Biochemist: The target is a bacterial antibiotic biosynthesis monooxygenase: MSGEYVKKSYYAVIFTSTRNEEDEGYAEMAEEMEQLARQQEGFISMDTAQGPTNITVCYWTSLEAISAWKHQVRHRQAQKLGKSKWYRDYSVKVCRVEKDYSFRFEK

The starting binder is an antibody Fv: VH: EVQLVQSGAEVKKPGSSVKVSCKASGGTSILYSISWVRQAPGQGLEWMGGIVPIFETINYAQKFQGRVTITADESTSTAYMELSSLRSEDTAVYYCARINWDDEDDDGDAHSWGQGTLVTVSS VL: NFMLTQPHSVSESPGKTVTISCTRSSGRIDDGKVYWYQQRPGSAPTTVIYRDDMRPSGVPDRFSGSIDSSSNSASLTISGLKTEDEADYYCQSFDVSVDTYVFGGGTKLTVL

Backbone model:
């Protein structure tokens, strides 16, 4: 039964940023965007690392899903605020995942 | 702003193959998809498959799996669709359509369509 | 894996408003963005609505798109109908589970 599924290509969007000193409202908007992204069609998962440089990696089933998220009305509002108010710099990379594997080590 | 120009009409015999080209101009995107869609006389639009050239990702509609080959040459901004083992029911107009994924603020996500290529399969 | 069902034909008088439906057979209409294409006889399709409700440059604002989650459908609405709107109209969405395009069967719009 489970062996009928064929593994498909999927994509990673890597968003890296640093913030200005005055970043009031950022944490609340970031949390709202995370919850909204998880509800989007084609969303797979998200990994976030916070620090002086923030890194968020979102995984998506298709380029269409990435584009739809980029153009989502509320997300576009957050992007504008980030560009004008919160980010000192940022970068975006769109990648195709070629291979994945994971381990769980037994105690 | 991207324009797609396809190769000219072709008349083919059953059992042969046809290769249609689709050349893009006016665009600068490197992350885009090209889809191939056909339309038999009096019928609707039917998706055949598509390619994302930079990733070499190719998907075919199940109906055409094994008969269609889609390729792209990024150096000439040209995509190709080859359909083999032609039958009379393959008589149709074949379209390419392109969507850009890396544009921030323009109509890149609105599909641009080629002018169509009539392929006639007859004895 | 799903079909998009459109009415075979619709007609309305110049100046009036017409709505063309596009109903998804399984899964949710919200799972993929919907595109609408206009095709006049002998011509290639052109995009009139992308991503559910966006108009490309040059498309009159009397064309609009919408999604109705409760009926699992998308709609193309054309107000202020003109005789030049007489064409075939196709909806299209994506099946993200198998990464394919799905087209509706098309609707012939007649402006009487």
């Amino acid at each position: 039964m489970s062996g009928e599924y064929v593994k498909k290509s999927y994509y990673a969007v890597i968003f890296t940023s640093t913030r200005n000193e005055e970043d009031e409202g950022y944490a609340e908007m970031a949390e709202e965007m995370e919850q909204l992204a998880r509800q989007q069609e084609g969303f797979i998962s998200m990994d976030t690392a916070q620090g002086p440089t923030n890194i968020t990696v979102c995984y998506w089933t298709s380029l269409e899903a990435i584009s739809a998220w980029k153009h989502q009305v509320r997300h576009r509002q957050a992007q504008k605020l980030g560009k004008s108010k919160w980010y000192r710099d940022y970068s975006v990379k769109v990648c195709r995942v070629e291979k994945d594997y994971s381990f769980r080590f037994e105690k | 702003e991207v324009q797609l120009v396809q190769s000219g009409a072709e008349v083919k015999k059953p059992g042969s193959s046809v290769k249609v080209s689709c050349k893009a101009s006016g665009g600068t995107s490197i992350l885009y998809s090209i889809s191939w869609v056909r339309q038999a006389p009096g019928q609707g639009l039917e998706w055949m498959g598509g390619i994302v050239p930079i990733f070499e990702t190719i998907n075919y509609a199940q109906k055409f799996q094994g008969r269609v080959t889609i390729t792209a040459d990024e150096s000439t901004s040209t995509a190709y669709m080859e359909l083999s083992s032609l039958r009379s029911e393959d008589t149709a107009v074949y379209y390419c359509a392109r969507i850009n994924w890396d544009d921030e603020d323009d109509d890149g996500d609105a599909h641009s369509w080629g002018q169509g290529t009539l392929v006639t399969v007859s004895s | 894996n799903f079909m998009l069902t459109q009415p075979h034909s619709v007609s309305e008088s110049p100046g009036k408003t017409v709505t063309i439906s596009c109903t998804r057979s399984s899964g949710r209409i919200d799972d993929g963005k919907v595109y609408w294409y206009q095709q006049r006889p002998g011509s290639a399709p052109t995009t009139v609505i992308y991503r559910d409700d966006m108009r490309p440059s040059g498309v009159p604002d009397r064309f609009s798109g919408s999604i109705d989650s409760s009926s699992n459908s998308a709609s193309l609405t054309i107000s202020g109908l003109k005789t030049e709107d007489e064409a075939d109209y196709y909806c299209q969405s994506f099946d993200v589970s198998v990464d394919t395009y799905v087209f509706g069967g098309g609707t012939k719009l007649t402006v009487l």

Where do they meet?

Structural biologist: The site centres on a target helix carrying Leu63, Glu64, Ser67, Ala68, Lys70 and His71, beside strand residues Tyr11, Val94, Cys95 and Arg96. Target residues have no prefix, while H: and L: mark the antibody's heavy and light chains, each numbered sequentially. All structures and outcomes here are predictions, so real binding may differ.

Biochemist: What does H:p.Val52Glu do?

Structural biologist: H:Val52, in CDR-H2, rests against Leu63. The mutant is expected to be a weaker binder. It has no reliable placement on the target, but a carboxylate probably suits that hydrophobic neighbour poorly.

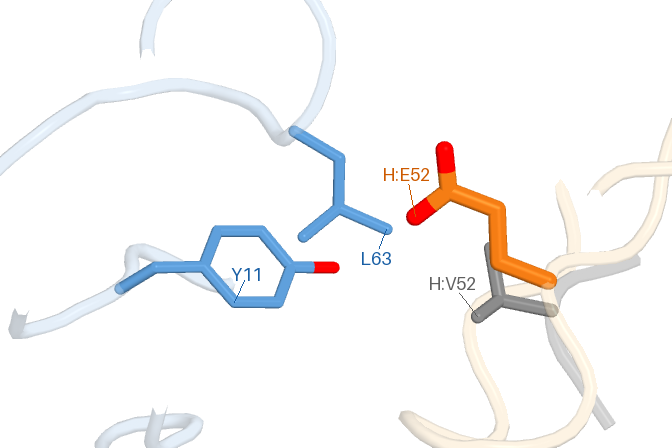
H:p.Val52Glu is overlaid on the baseline pose, with the old side chain gray, the new one orange and target Tyr11 and Leu63 blue. Each close-up shows one of several predicted models, with close polar atoms joined by dashes; only those that persist from model to model count as bonds in the text.

Biochemist: And H:p.Phe55Gly + H:p.Asp109Glu?

Structural biologist: H:Phe55, in CDR-H2, lies against Tyr11, Cys95 and Arg96, with a backbone hydrogen bond to Arg96. H:Asp109, in CDR-H3, hydrogen-bonds to Ser67 and His71. A weaker binder is expected. The pose is uncertain, and either removing the ring or lengthening the acid could be responsible.

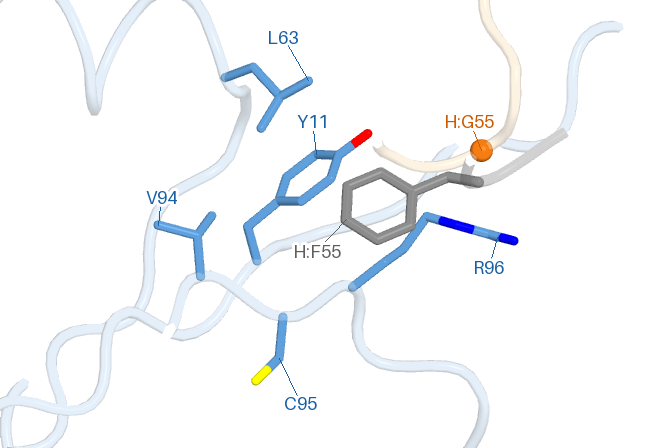
H:p.Phe55Gly appears with target Tyr11, Cys95 and Arg96.

Biochemist: What about H:p.Trp101Asn?

Structural biologist: This CDR-H3 tryptophan covers Leu63, Glu64 and Ser67. With asparagine, the antibody is expected to be a weaker binder. Its contacts are unclear, though a small amide presumably cannot replace the indole's broad surface.

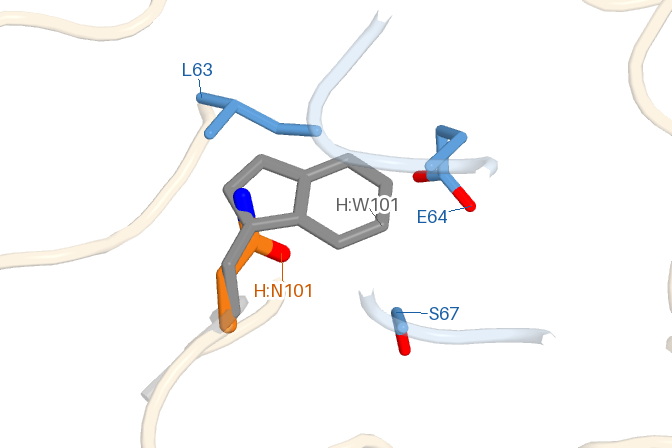
Target Leu63, Glu64 and Ser67 accompany H:p.Trp101Asn.

Biochemist: And H:p.Trp101Tyr?

Structural biologist: It replaces the same indole on the helix, and the expectation is a comparable binder. Tyrosine keeps Leu63 and Ser67 but loses Glu64. Meanwhile H:Phe55 gains Leu63, and H:Asp109 loses its bond to Ser67. A smaller aromatic ring seems adequate, but the baseline retains tryptophan.

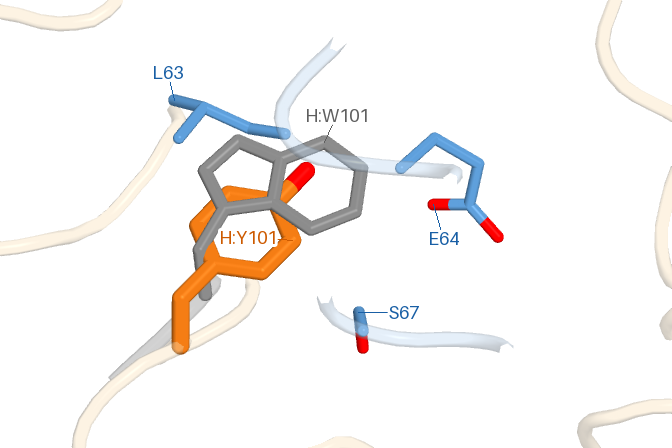
H:p.Trp101Tyr appears with target Leu63, Glu64 and Ser67.

Biochemist: How does H:p.Val52Thr + L:p.Asp31Leu fare?

Structural biologist: The valine touches Leu63, and L:Asp31, in CDR-L1, touches Glu41. This pair is expected to give a weaker binder. No dependable pose emerges. Threonine's hydroxyl may be unwelcome beside Leu63, although the light-chain mutation could also contribute.

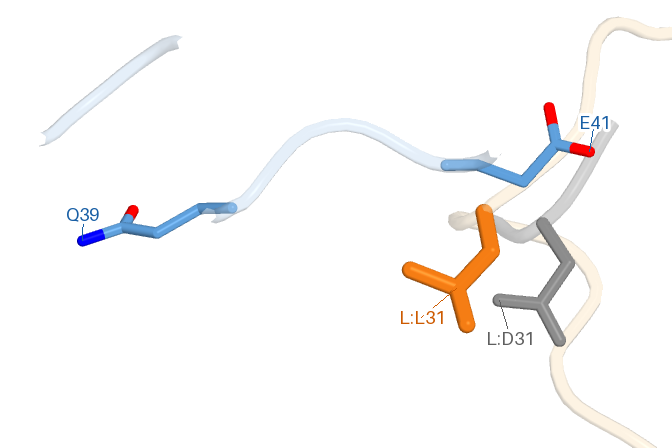
L:p.Asp31Leu is overlaid on the baseline pose near target Gln39 and Glu41.

Biochemist: What happens with H:p.Leu31Ile?

Structural biologist: H:Leu31, in CDR-H1, contacts both Leu63 and Val94. Isoleucine is expected to make a weaker binder. The geometry is unresolved, but the two are isomers, so branching closer to the backbone may spoil the fit.

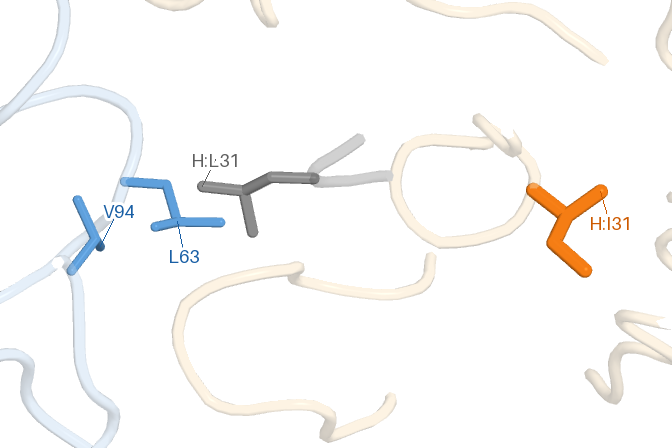
H:p.Leu31Ile is overlaid on the baseline pose near target Leu63 and Val94.

Biochemist: And H:p.Val52Leu + L:p.Lys33Phe?

Structural biologist: H:Val52 meets Leu63, while L:Lys33, in CDR-L1, leans on Ala68. The prediction is a weaker binder. Either bulkier replacement might crowd the helix, but there is no trustworthy pose to confirm that.

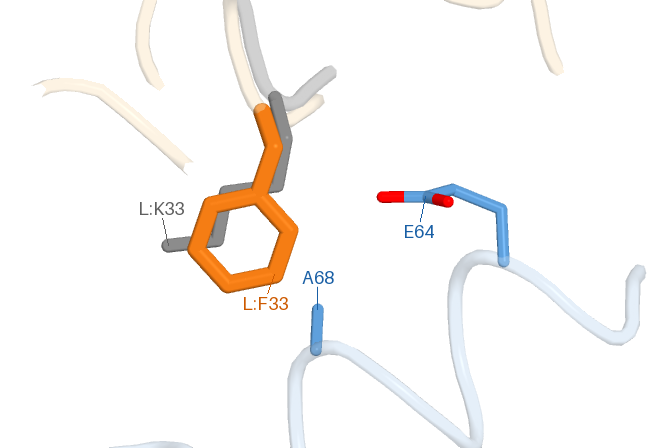
L:p.Lys33Phe is overlaid on the baseline pose near target Glu64 and Ala68.

Biochemist: What of H:p.Val52Ala + H:p.Glu56Ser?

Structural biologist: Alongside the valine's Leu63 contact, H:Glu56 grazes Arg96. This mutant is expected to be a weaker binder, and its placement is uncertain. Alanine may leave a gap, or serine may forfeit some attraction to the arginine.

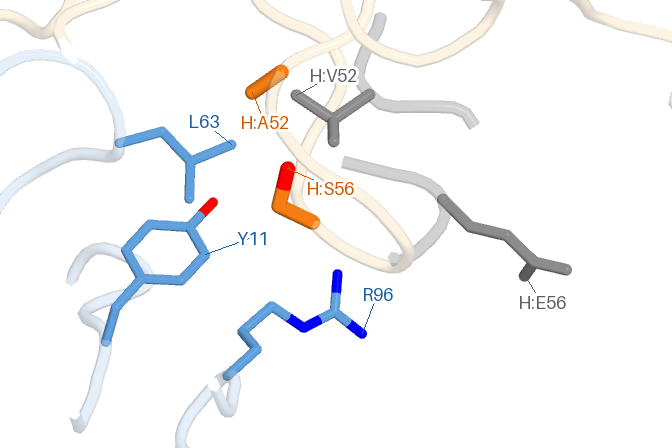
H:p.Val52Ala + H:p.Glu56Ser is overlaid on the baseline pose near target Tyr11, Leu63 and Arg96.

Biochemist: And H:p.Trp101Lys?

Structural biologist: Lysine replaces the ring over Leu63, Glu64 and Ser67, and a weaker binder is expected. No contacts can be assigned reliably. Given asparagine and tyrosine, I infer that an aromatic face matters more than a charge complementary to Glu64.

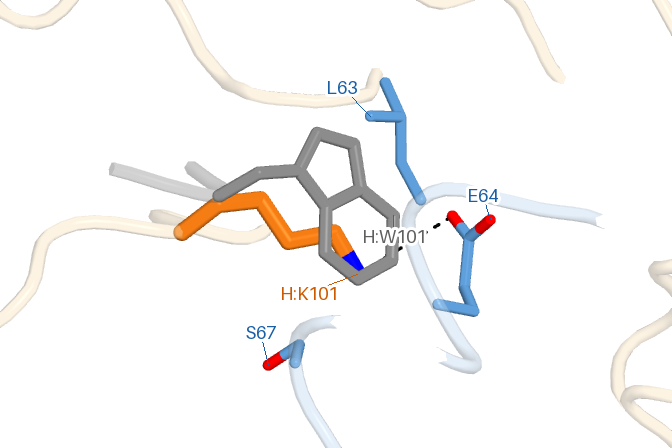
H:p.Trp101Lys appears with target Leu63, Glu64 and Ser67.

Biochemist: What does L:p.Met54Glu do?

Structural biologist: L:Met54, in CDR-L2, has no consistent target contact. The mutant is expected to be a stronger binder and becomes the baseline. Glutamate just brushes Arg76, while H:Asp109 loses its Ser67 bond. Charge attraction is plausible, though so faint a contact hardly explains the gain.

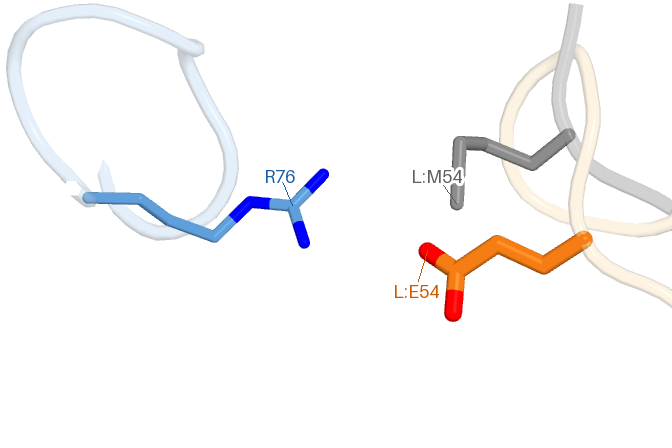
L:p.Met54Glu appears with target Arg76.

Biochemist: How about H:p.Thr57Gly + L:p.Val98Asp?

Structural biologist: In this baseline, H:Thr57 in CDR-H2 hydrogen-bonds to Tyr11 and Arg96, and L:Val98 in CDR-L3 makes a backbone hydrogen bond to Lys8. A much weaker binder is expected, with no settled pose. Glycine removes the hydroxyl and may loosen its loop, but aspartate's share is unknown.

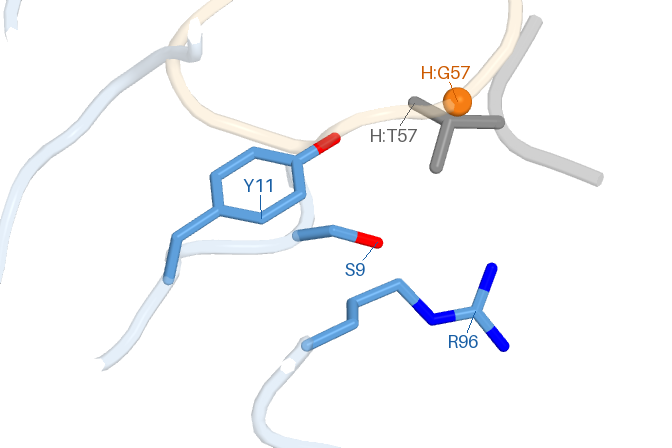
H:p.Thr57Gly is overlaid on the baseline pose near target Ser9, Tyr11 and Arg96.

Biochemist: And H:p.Phe55Met?

Structural biologist: The ring sits against Tyr11, Cys95 and Arg96. With methionine, the antibody is expected to be a far weaker binder. Its contacts are uncertain, but hydrophobicity alone seems insufficient, perhaps because a flexible chain cannot reproduce flat aromatic packing.

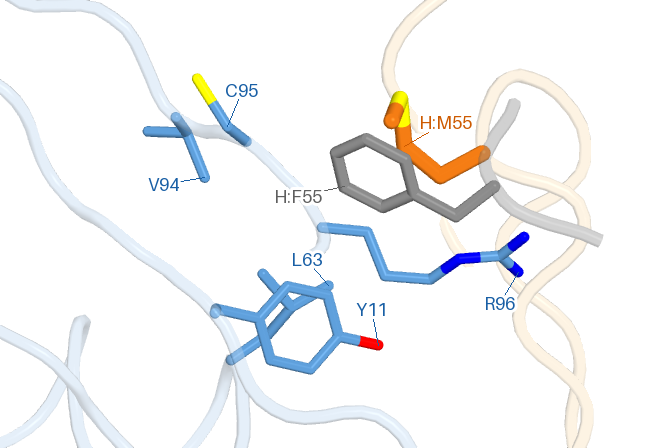
H:p.Phe55Met is overlaid on the baseline pose near target Tyr11, Cys95 and Arg96.

Biochemist: What follows from H:p.Asn100Asp + L:p.Phe94Leu?

Structural biologist: H:Asn100, in CDR-H3, makes no persistent contact, and L:Phe94, in CDR-L3, rests on Glu64. The mutant is expected to be a similar binder, so the baseline stands. Aspartate also lacks a partner, leucine only skims Ser62 and Glu64, and the antibody shifts. H:Asp109 and L:Arg51 gain hydrogen bonds to Ser67, possibly offsetting the lost contacts of H:Thr57 with Tyr11, L:Asp31 with Glu41 and L:Lys33 with Ala68.

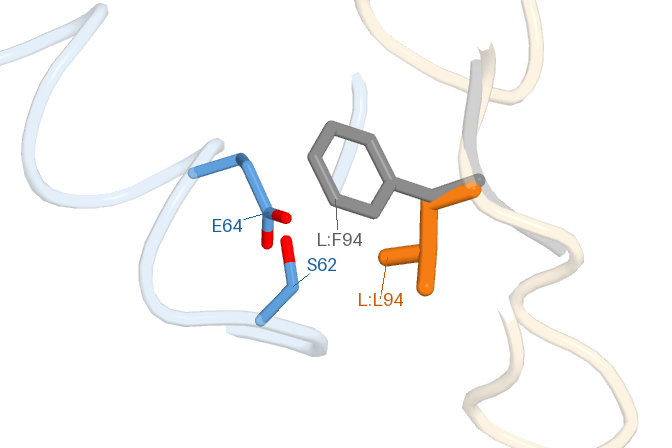
L:p.Phe94Leu appears near target Ser62 and Glu64, with the baseline overlaid on the new pose.

Biochemist: And H:p.Trp101Phe + L:p.Lys33Ile?

Structural biologist: The tryptophan covers Leu63, Glu64 and Ser67, and the lysine now touches Ala68 and His71. This is expected to be a much stronger binder, and both mutations enter the baseline. Phenylalanine keeps Leu63 and Glu64, while isoleucine spans Ser67, Ala68 and His71. H:Phe55 trades Cys95 for Leu63, H:Asp103 settles against Lys70, and H:Thr57 loses its Arg96 bond. Compact nonpolar side chains may fit the helix more closely, but neither mutation can be credited alone.

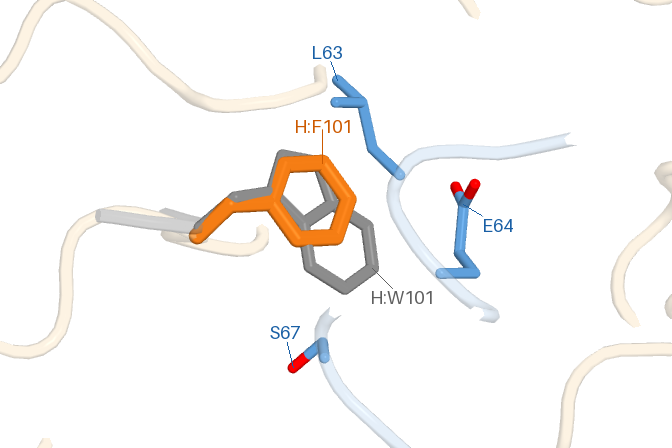
H:p.Trp101Phe appears with target Leu63, Glu64 and Ser67.

Biochemist: What about H:p.Phe55Trp + L:p.Asp99Glu?

Structural biologist: H:Phe55 touches Tyr11, Leu63 and Arg96, and L:Asp99, in CDR-L3, forms a salt bridge with Lys8. An equivalent binder is expected, and neither mutation is kept. Tryptophan adds Val94 and Cys95, whereas glutamate loses the bridge and only grazes Thr61 and Ser62. The effects may cancel.

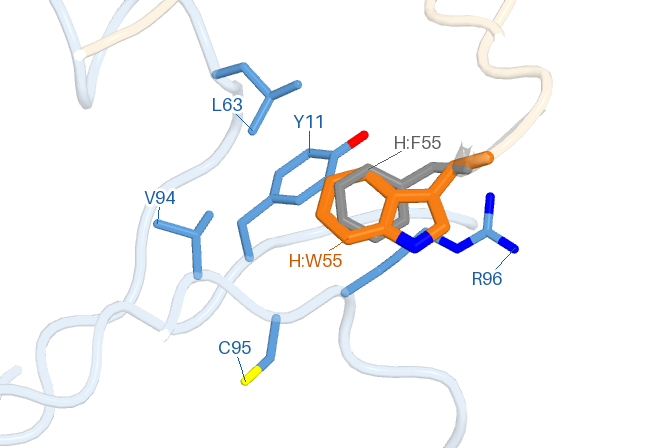
Target Tyr11, Leu63, Val94, Cys95 and Arg96 accompany H:p.Phe55Trp.

Biochemist: And L:p.Ile33Leu + L:p.Asp99Glu?

Structural biologist: Isoleucine spans Ser67, Ala68 and His71, and aspartate pairs with Lys8. The mutant is expected to be a stronger binder, making it the new baseline. Leucine keeps the same partners, and here glutamate holds the salt bridge while reaching Ser62. Extra reach or leucine's shape could help; glutamate's different behaviour in the previous mutant argues for caution.

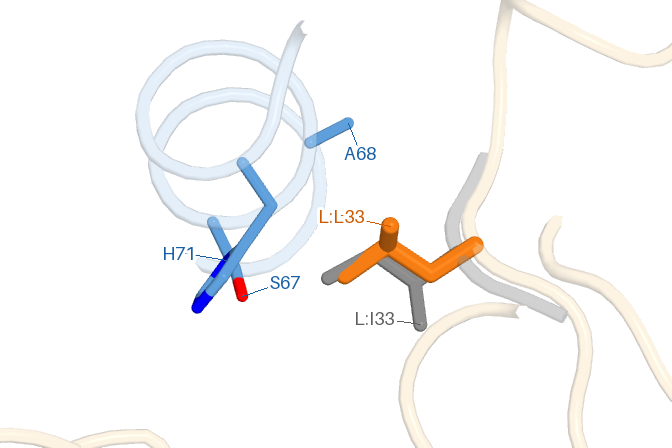
L:p.Ile33Leu appears with target Ser67, Ala68 and His71.

Biochemist: How does L:p.Asp31Val + L:p.Phe94Asp fare?

Structural biologist: L:Asp31 touches the similarly charged Glu41, and L:Phe94 lies against Ser62 and Glu64. A far weaker binder is expected. Valine retains Glu41 and the new aspartate only Glu64, although L:Val96 gains contacts with Glu64 and Ala65 and a backbone hydrogen bond to Ser62. Replacing a ring with an acid beside Glu64 probably outweighs any relief near Glu41, but the effects are not separated.

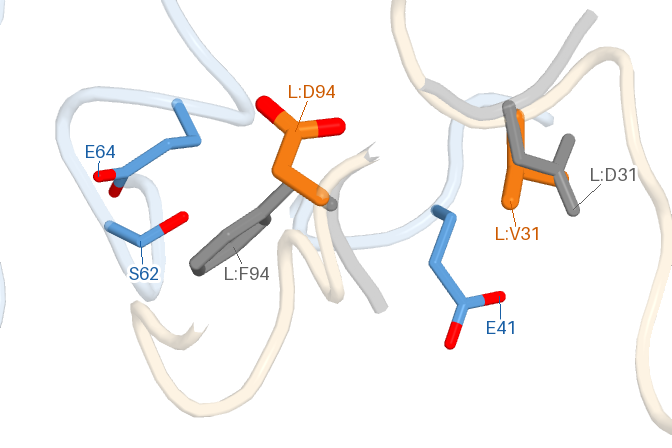
L:p.Asp31Val + L:p.Phe94Asp appears with target Glu41, Ser62 and Glu64.

Biochemist: Which design ranks highest overall?

Structural biologist: Relative to the start, it carries H:p.Trp101Phe + L:p.Lys33Leu + L:p.Met54Glu + L:p.Asp99Glu. It is expected to be a much stronger binder, with a confidently modelled interface. Its sequence is: VH: EVQLVQSGAEVKKPGSSVKVSCKASGGTSILYSISWVRQAPGQGLEWMGGIVPIFETINYAQKFQGRVTITADESTSTAYMELSSLRSEDTAVYYCARINFDDEDDDGDAHSWGQGTLVTVSS VL: NFMLTQPHSVSESPGKTVTISCTRSSGRIDDGLVYWYQQRPGSAPTTVIYRDDERPSGVPDRFSGSIDSSSNSASLTISGLKTEDEADYYCQSFDVSVETYVFGGGTKLTVL

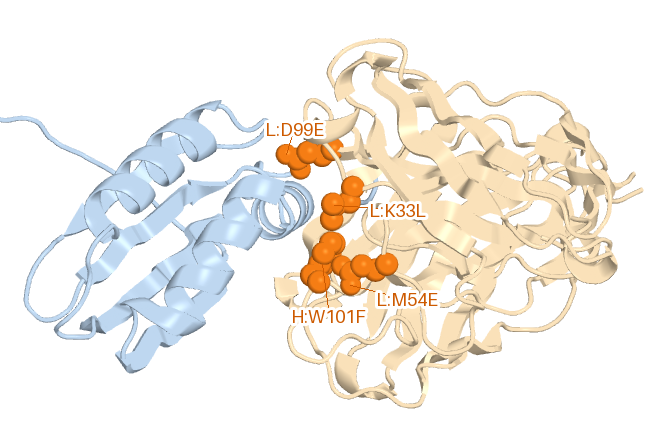
The whole complex shows the target in pale blue, the binder in pale orange and the side chains changed from the start as orange spheres.

Biochemist: So what does this target want from a binder?

Structural biologist: The predictions favor closely fitted nonpolar packing around Leu63 and the neighbouring strands: H:Leu31, H:Val52 and aromatic rings at H:55 and H:101. They also favor leucine or isoleucine at L:33 against Ser67, Ala68 and His71, though that evidence comes from paired mutations.

Around this core, the preferred design has H:Thr57 hydrogen-bonded to Tyr11 and acids facing basic residues: H:Asp103 and H:Glu104 at Lys70, L:Glu99 at Lys8 and, loosely, L:Glu54 near Arg76. The predictions argue against removing either heavy-chain ring, moving the branch at H:31, or placing an acid against Leu63 or, more tentatively, Glu64.